A leucine on a strand of TFB5, a subunit of general transcription and DNA repair factor IIH (here from the PX clade), touches all three CDR loops of the starting nanobody.

Target sequence: MSNVRTSRKGVLITCDVPTKQFILHLNSKQAQGFIINDLDETHLFVEASAVHEIREQLERLQEMNVYVRQA

Starting nanobody: EVQLVESGGGLVQAGDSLRLSCTASGRTSSRNPMAWFRQAPGKEREFVSVILRSAGFTDYADSVRGRFSISADSAKNTVYLQMNSLKPEDTAVYYCAVLLLLGTLYVQNSEDGYHWGQGTQVTVSS

Predicted structure:
């Protein structure tokens, strides 16, 4: 019987270097990572299902940075 | 300023092939993803394919996977879309695009951050 491969639907992400480092951090905290390929300093290929969570966590990070700077 | 010039569109029959070309004038980098999008009448513009030359990376929308192939000639600053086994559903204006902006986050199938060409018409008759 031939091996049936599970298809991983991915999307190319383009971001700046600090944002990529944050995404790598998020990926390391998950038991099953969402990064399919780490392409270069500003590009990742990630599971499409992960994009929403990545955006939410970036928004939370940006909210923390604004609060800290104003304090 | 970057200008994108698409060519190669036309009228063909179902099952035919076409090759679209997109030449960028002005400064681009191999790190700038280049993509093809398409828009059929009355529909939203949709992602077709992307190439990241710096990593030799390509990807495709599910509707065209296995039929379309994206490639680049870096010496000519040109990206190609080879479209095989064309269907009437592929009828659309095809737009070349380049992602010139580096911000917090951009995804391949979002229109955000792309600079667009004028488009080239592809019409596939049954």
């Amino acid at each position: 019987m031939s091996n049936v491969r599970t298809s991983r639907k991915g999307v190319l992400i383009t971001c700046d270097v600090p944002t990529k480092q944050f995404i790598l951090h998020l990926n390391s905290k998950q038991a099953q990572g969402f990064i399919i390929n780490d392409l270069d300093e500003t590009h990742l290929f990630v599971e499409a299902s992960a994009v929403h969570e990545i955006r939410e966590q970036l928004e939370r990070l940006q909210e923390m940075n604004v609060y800290v700077r104003q304090a | 300023e970057v200008q994108l010039v698409e060519s190669g569109g036309g009228l063909v029959q179902a099952g035919d092939s076409l090759r679209l070309s997109c030449t960028a004038s002005g400064r681009t980098s191999s790190r700038n993803p280049m993509a093809w999008f398409r828009q059929a009448p009355g529909k939203e513009r949709e992602f077709v394919s992307v190439i990241l030359r710096s990593a030799g990376f390509t990807d495709y929308a599910d509707s065209v996977r296995g039929r379309f192939s994206i490639s680049a000639d870096s010496a000519k600053n040109t990206v190609y879309l080879q479209m095989n086994s064309l269907k009437p559903e592929d009828t659309a204006v095809y737009y070349c695009a380049v992602l010139l902006l580096l911000g917090t986050l951009y995804v391949q199938n979002s229109e955000d951050g792309y600079h667009w060409g004028q488009g080239t018409q592809v019409t596939v008759s049954s």

All structures and outcomes here are computed, and none comes from an assay. Numbering runs sequentially along each chain, with no antibody scheme. TFB5 residues are marked "target"; all others are the binder's.

## Design 1: P33A/S54T

P33 in CDR1 rests against target L12, and S54 in CDR2 hydrogen-bonds to target D40. P33A/S54T against TFB5: strongly unfavorable in prediction. No reliable pose emerges. Losing proline's rigid ring may matter, but the two swaps cannot be separated.

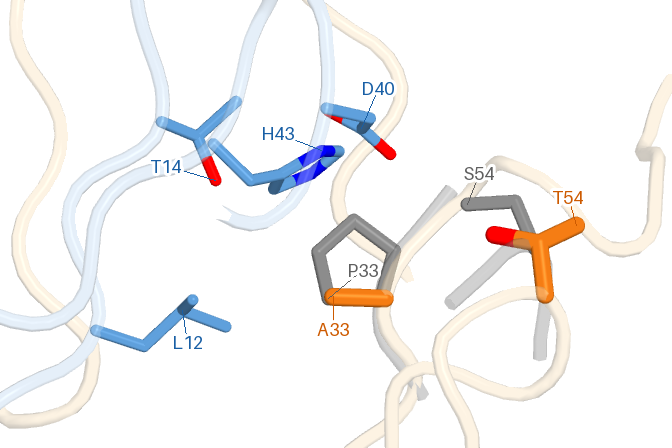
P33A/S54T, with old side chains gray, new ones orange, and target L12, T14, D40 and H43 blue. Throughout, dashed lines are the polar contacts of just the one model drawn; the text counts only contacts that most of the models share.

## Design 2: F57D

F57 in CDR2 covers target L12, L39 and F45. Status of F57D: predicted affinity falls far below the working design's. The binder has no dependable placement, probably because a small, charged side chain suits this hydrophobic patch poorly.

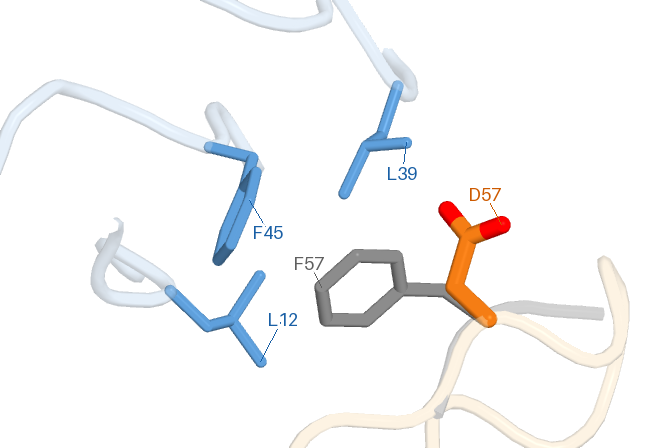
F57D laid onto the earlier pose, with target L12, L39 and F45.

## Design 3: L105G

L105 in CDR3 lies against target I13, R55 and L58. L105G has a neutral influence on predicted binding and is not kept. Glycine only grazes target T14 and C15, while L102 gains target C15 and D16, and T104 trades its bond to target T19 for contact with target Q62. These adjustments may offset the missing side chain.

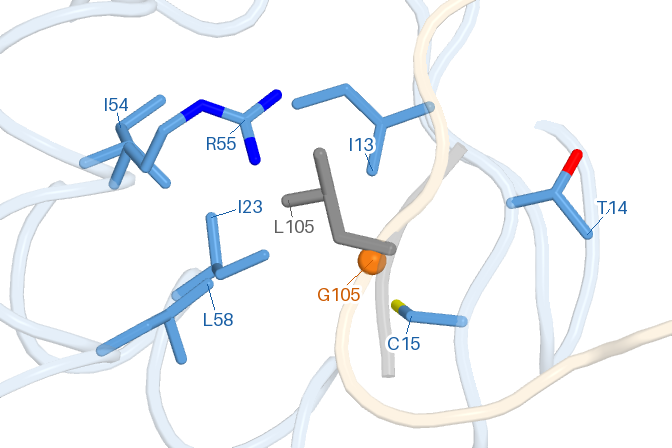
L105G near target I13, T14, C15, R55 and L58.

## Design 4: L52Y

L52 in CDR2 sits among target L12, L39 and H43. With L52Y in place, the target is predicted to be engaged far worse than by the working design. The pose is uncertain; tyrosine may be too bulky for this space.

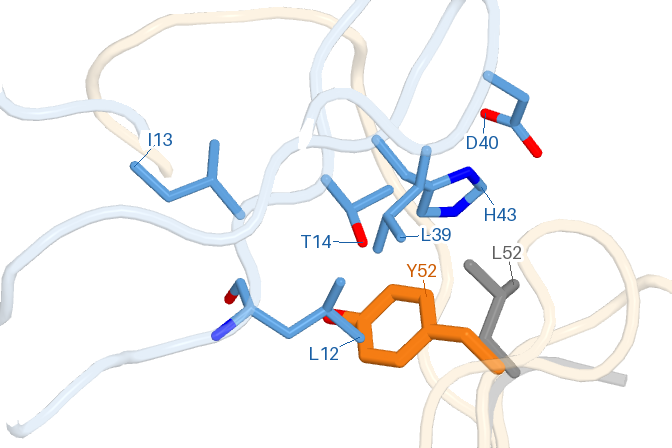
L52Y laid onto the earlier pose, with target L12, L39 and H43.

## Design 5: L99P/T104S

In CDR3, L99 touches target T14, and the T104 backbone hydrogen-bonds to target T19. L99P/T104S against TFB5: unfavorable in prediction. P99 makes no lasting contact, S104 only brushes the surface, and G103 loses its backbone bond to target D16. Proline may distort the loop, though either swap could contribute.

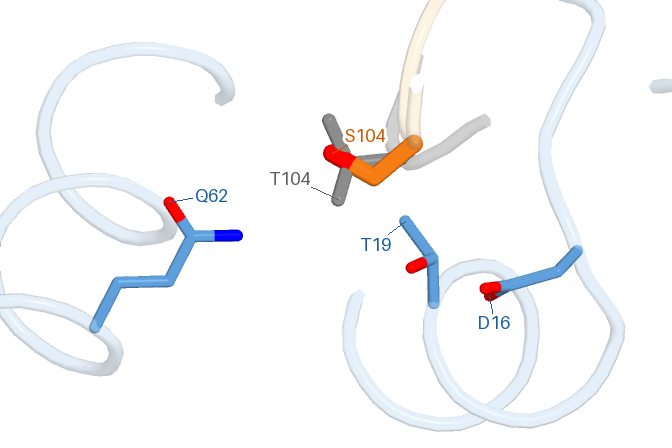
T104S near target D16, T19 and Q62.

## Design 6: T104R/Q108E

T104 bonds through its backbone to target T19; Q108, also in CDR3, contacts target V11 and L12 and hydrogen-bonds to the latter's backbone. Status of T104R/Q108E: predicted affinity improves, and both swaps enter the working design. R104 lies against target Q62 and hydrogen-bonds to it, while E108 keeps glutamine's contacts. Arginine's longer reach is a plausible cause, but neither swap is tested alone.

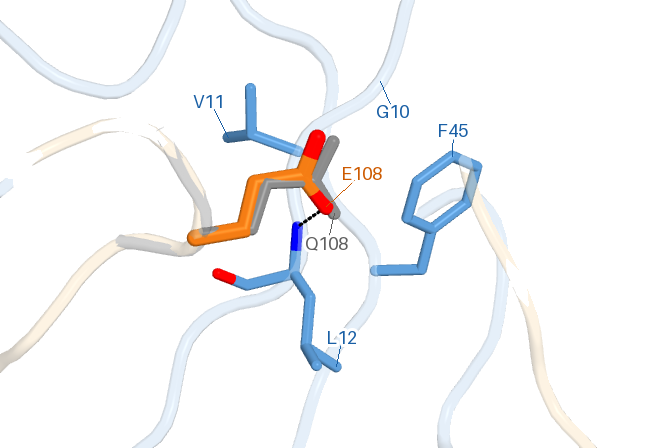
Q108E near target G10, V11, L12 and F45.

## Design 7: D59Y/E108D

D59 in CDR2 touches target F45, and E108 lies along target V11 and L12. D59Y/E108D strongly disfavors predicted binding. Y59 contacts target G10 and F45 and bonds to the former's backbone. D108 keeps its main-chain pairing but loses the side-chain bond to the target L12 backbone. Aspartate may be too short, tyrosine too large, or both.

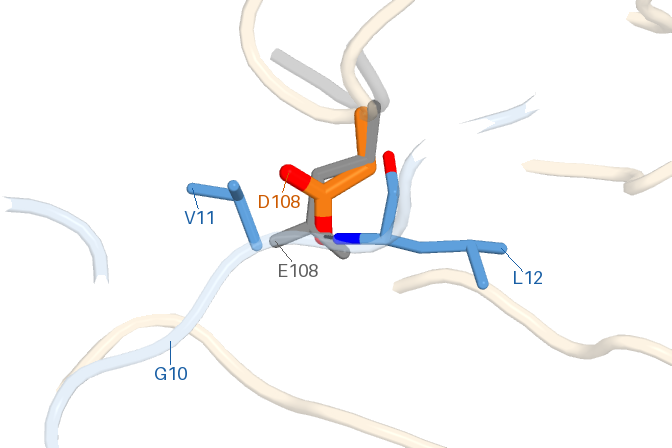
E108D near target G10, V11 and L12.

## Design 8: P33D

P33 presents its nonpolar ring to target L12. With P33D in place, modelled engagement is far worse than the working design's. No trustworthy pose results. Both designs that replace this proline fare badly, suggesting that its shape or rigidity matters.

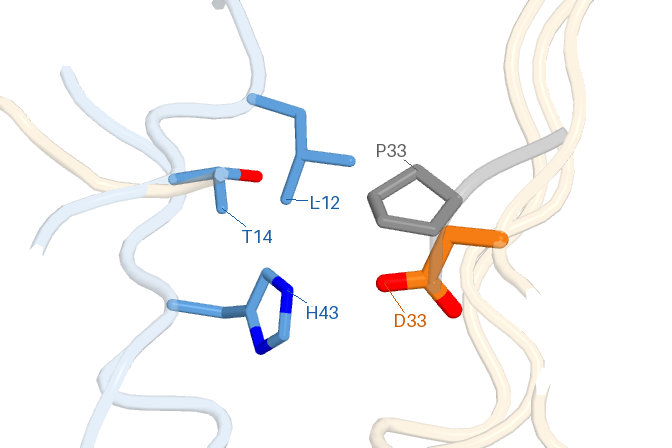
P33D laid onto the earlier pose, with target L12, T14 and H43.

## Design 9: D59F

D59 borders the hydrophobic patch at target F45. D59F against TFB5: strongly unfavorable in prediction. There is no settled pose to explain why. Together with design 7, this suggests that position 59 accepts aromatic rings poorly, despite its aromatic neighbor.

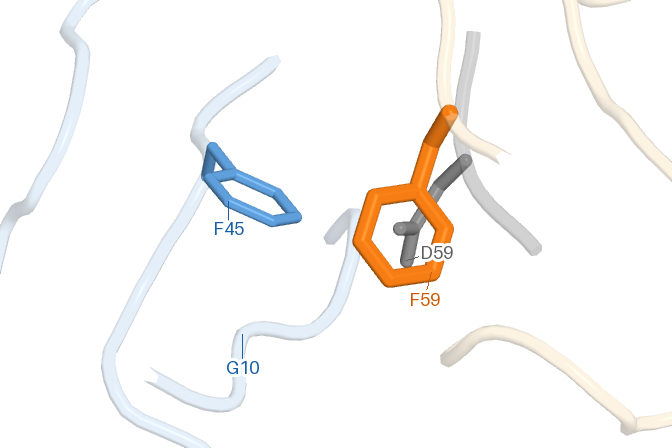
D59F near target G10 and F45.

## Design 10: S110D

S110 in CDR3 has no consistent contact with the target. Status of S110D: predicted affinity improves, and the swap joins the working design. D110 forms a salt bridge with target R55, and V107 moves from target V51 to target V11. The new charge pair likely supplies the gain, at a position with no steady contact to lose.

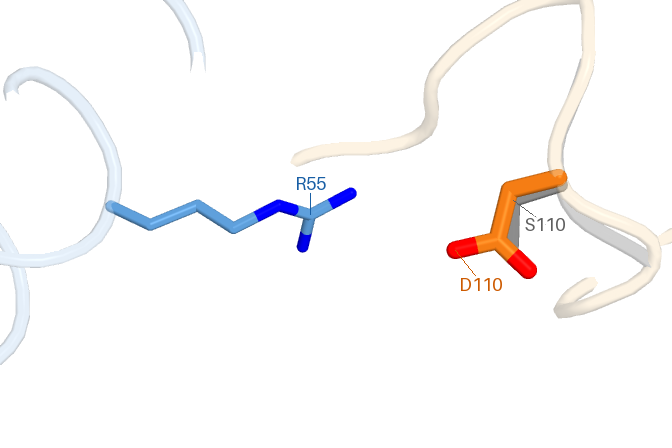
S110D beside target R55.

## Design 11: L105D

L105 meets target I13, R55 and L58. L105D strongly disfavors modelled binding. The pose shifts: D105 pairs backbones with target D16, bringing two negative charges close, and V107 replaces Y106 in bonding to target T14. Since glycine is tolerated here, the added charge probably costs more than the lost leucine.

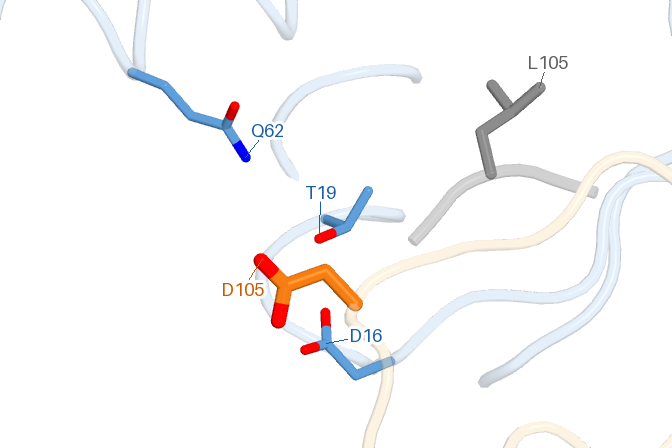
L105D with target D16, T19 and Q62, the old binder laid onto the new pose.

## Design 12: S54A/L99F

S54 now only grazes target D40, while L99 rests on target T14. With S54A/L99F in place, predicted engagement is far worse than the working design's. The binder cannot be placed reliably. Crowding by phenylalanine is possible, but its effect is not separable from alanine's.

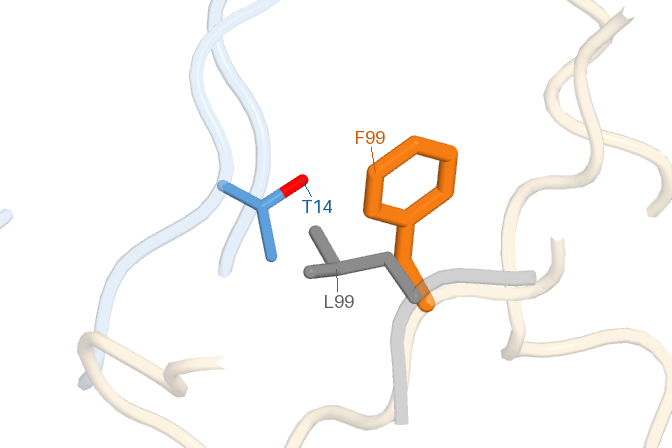
L99F laid onto the earlier pose, with target T14.

## Design 13: L52Y

The swap recurs, now alongside R104, E108 and D110, with L52 still touching target L12, L39 and H43. L52Y against TFB5: again strongly unfavorable in prediction. The pose remains unresolved, consistent with a size limit that the CDR3 changes do not relieve.

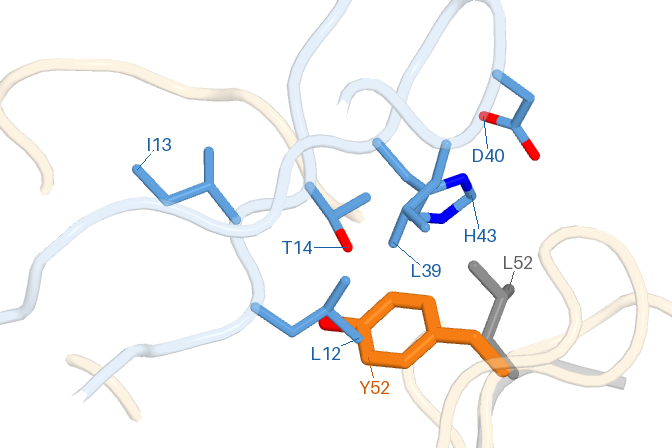
L52Y overlaid on the earlier pose, with target L12, L39 and H43.

## Design 14: R31H

In the working design, R31 of CDR1 hydrogen-bonds through its backbone to target H43. Status of R31H: predicted affinity is about unchanged, and R31 stays. Histidine makes the same bond, which presumably depends little on the side chain.

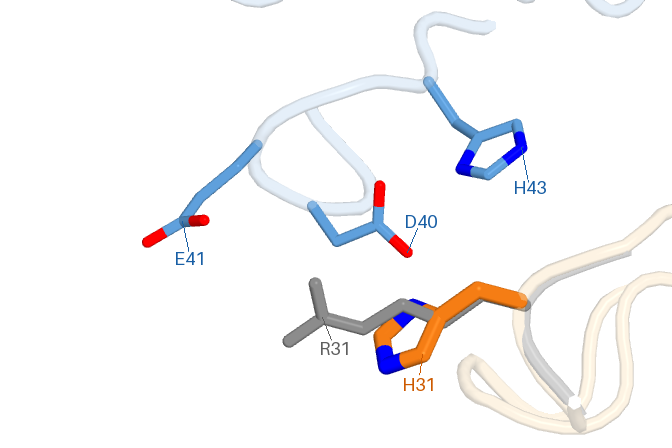
R31H near target D40, E41 and H43.

## Design 15: F57M/D110Y

F57 spans target L12, L39 and F45, and D110 pairs with target R55. F57M/D110Y strongly disfavors predicted binding. In a shifted pose, M57 merely skims target L39, and framework D62 loses its salt bridge to target K9. Y110 touches and hydrogen-bonds to target R55 but offers no opposite charge. Lost packing and lost charge pairing may both contribute.

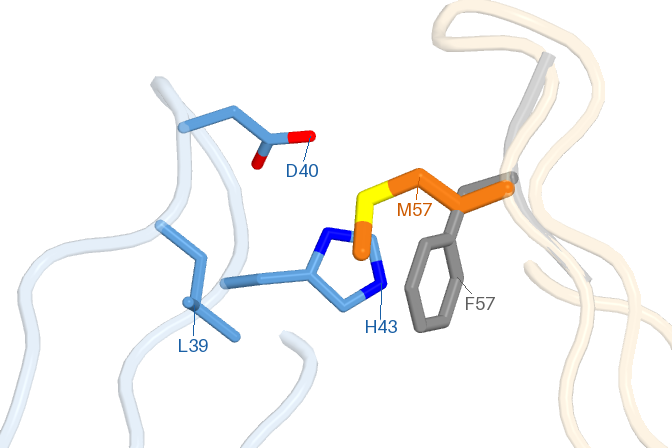
F57M with target L39, D40 and H43, the old binder laid onto the new pose.

## Design 16: S54H

S54 makes only glancing contact with target D40. With S54H in place, the target is predicted to be engaged about as well as by the working design, which keeps serine. H54 is just as loosely involved, although L52 loses contact with target L12. This peripheral position seems to have room to spare.

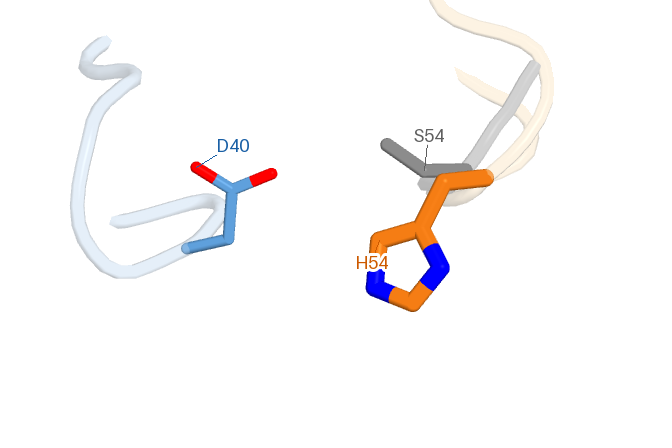
S54H beside target D40.

## Design 17: F57R

The F57 ring lies across target L12, L39 and F45. F57R against TFB5: strongly unfavorable in prediction. No convincing pose appears. Both charges now fare badly here, as does the methionine-containing pair, suggesting that the patch prefers a broad nonpolar ring.

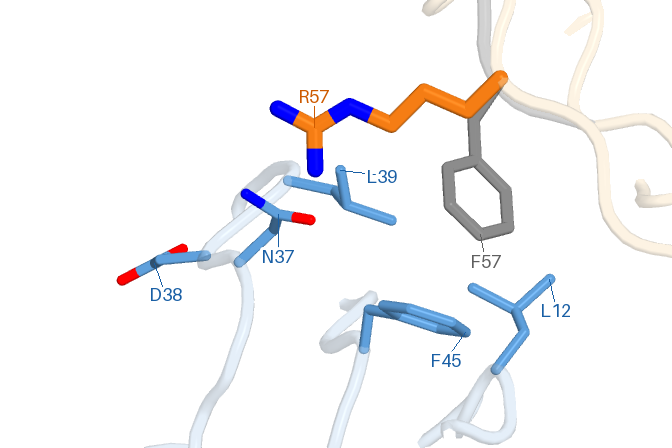
F57R laid onto the earlier pose, with target L12, L39 and F45.

## Design 18: Y106H

Y106 in CDR3 pairs its backbone with that of target T14. Status of Y106H: predicted affinity improves over the working design, and the swap is kept. H106 preserves the pairing, L102 gains target C15 and D16, and G103 recovers its backbone bond to target D16. The smaller ring may help indirectly, by letting the neighboring loop settle against the target.

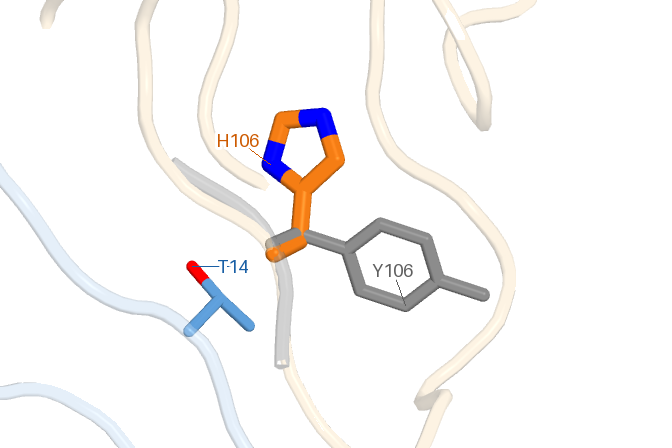
Y106H beside target T14.

## The final design and what TFB5 wants

The best design carries T104R/Y106H/Q108E/S110D. It is predicted to bind far better than the starting nanobody, with a confidently modelled interface.

Final sequence: EVQLVESGGGLVQAGDSLRLSCTASGRTSSRNPMAWFRQAPGKEREFVSVILRSAGFTDYADSVRGRFSISADSAKNTVYLQMNSLKPEDTAVYYCAVLLLLGRLHVENDEDGYHWGQGTQVTVSS

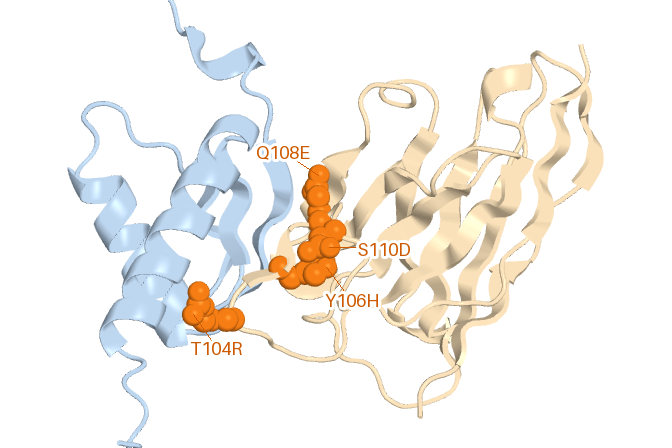
The final complex, with TFB5 pale blue, the binder pale orange, and side chains changed from the start as orange spheres.

The predictions favor a closely fitted nonpolar cover for target L12, L39 and F45: proline at binder position 33, leucine at 52 and phenylalanine at 57. Beside it, they favor CDR3 backbone bonds from positions 108, 106 and 103 to target L12, T14 and D16, with histidine preferred to tyrosine at 106. Aspartate at 110 complements target R55. R104 and E108 are supported only as a pair, and the case for keeping L99 also rests on double swaps.

The predictions tolerate histidine at 31 or 54 and glycine at 105. They argue against charge at 57, aspartate at 33 or 105, and aromatic bulk at 52 or 59.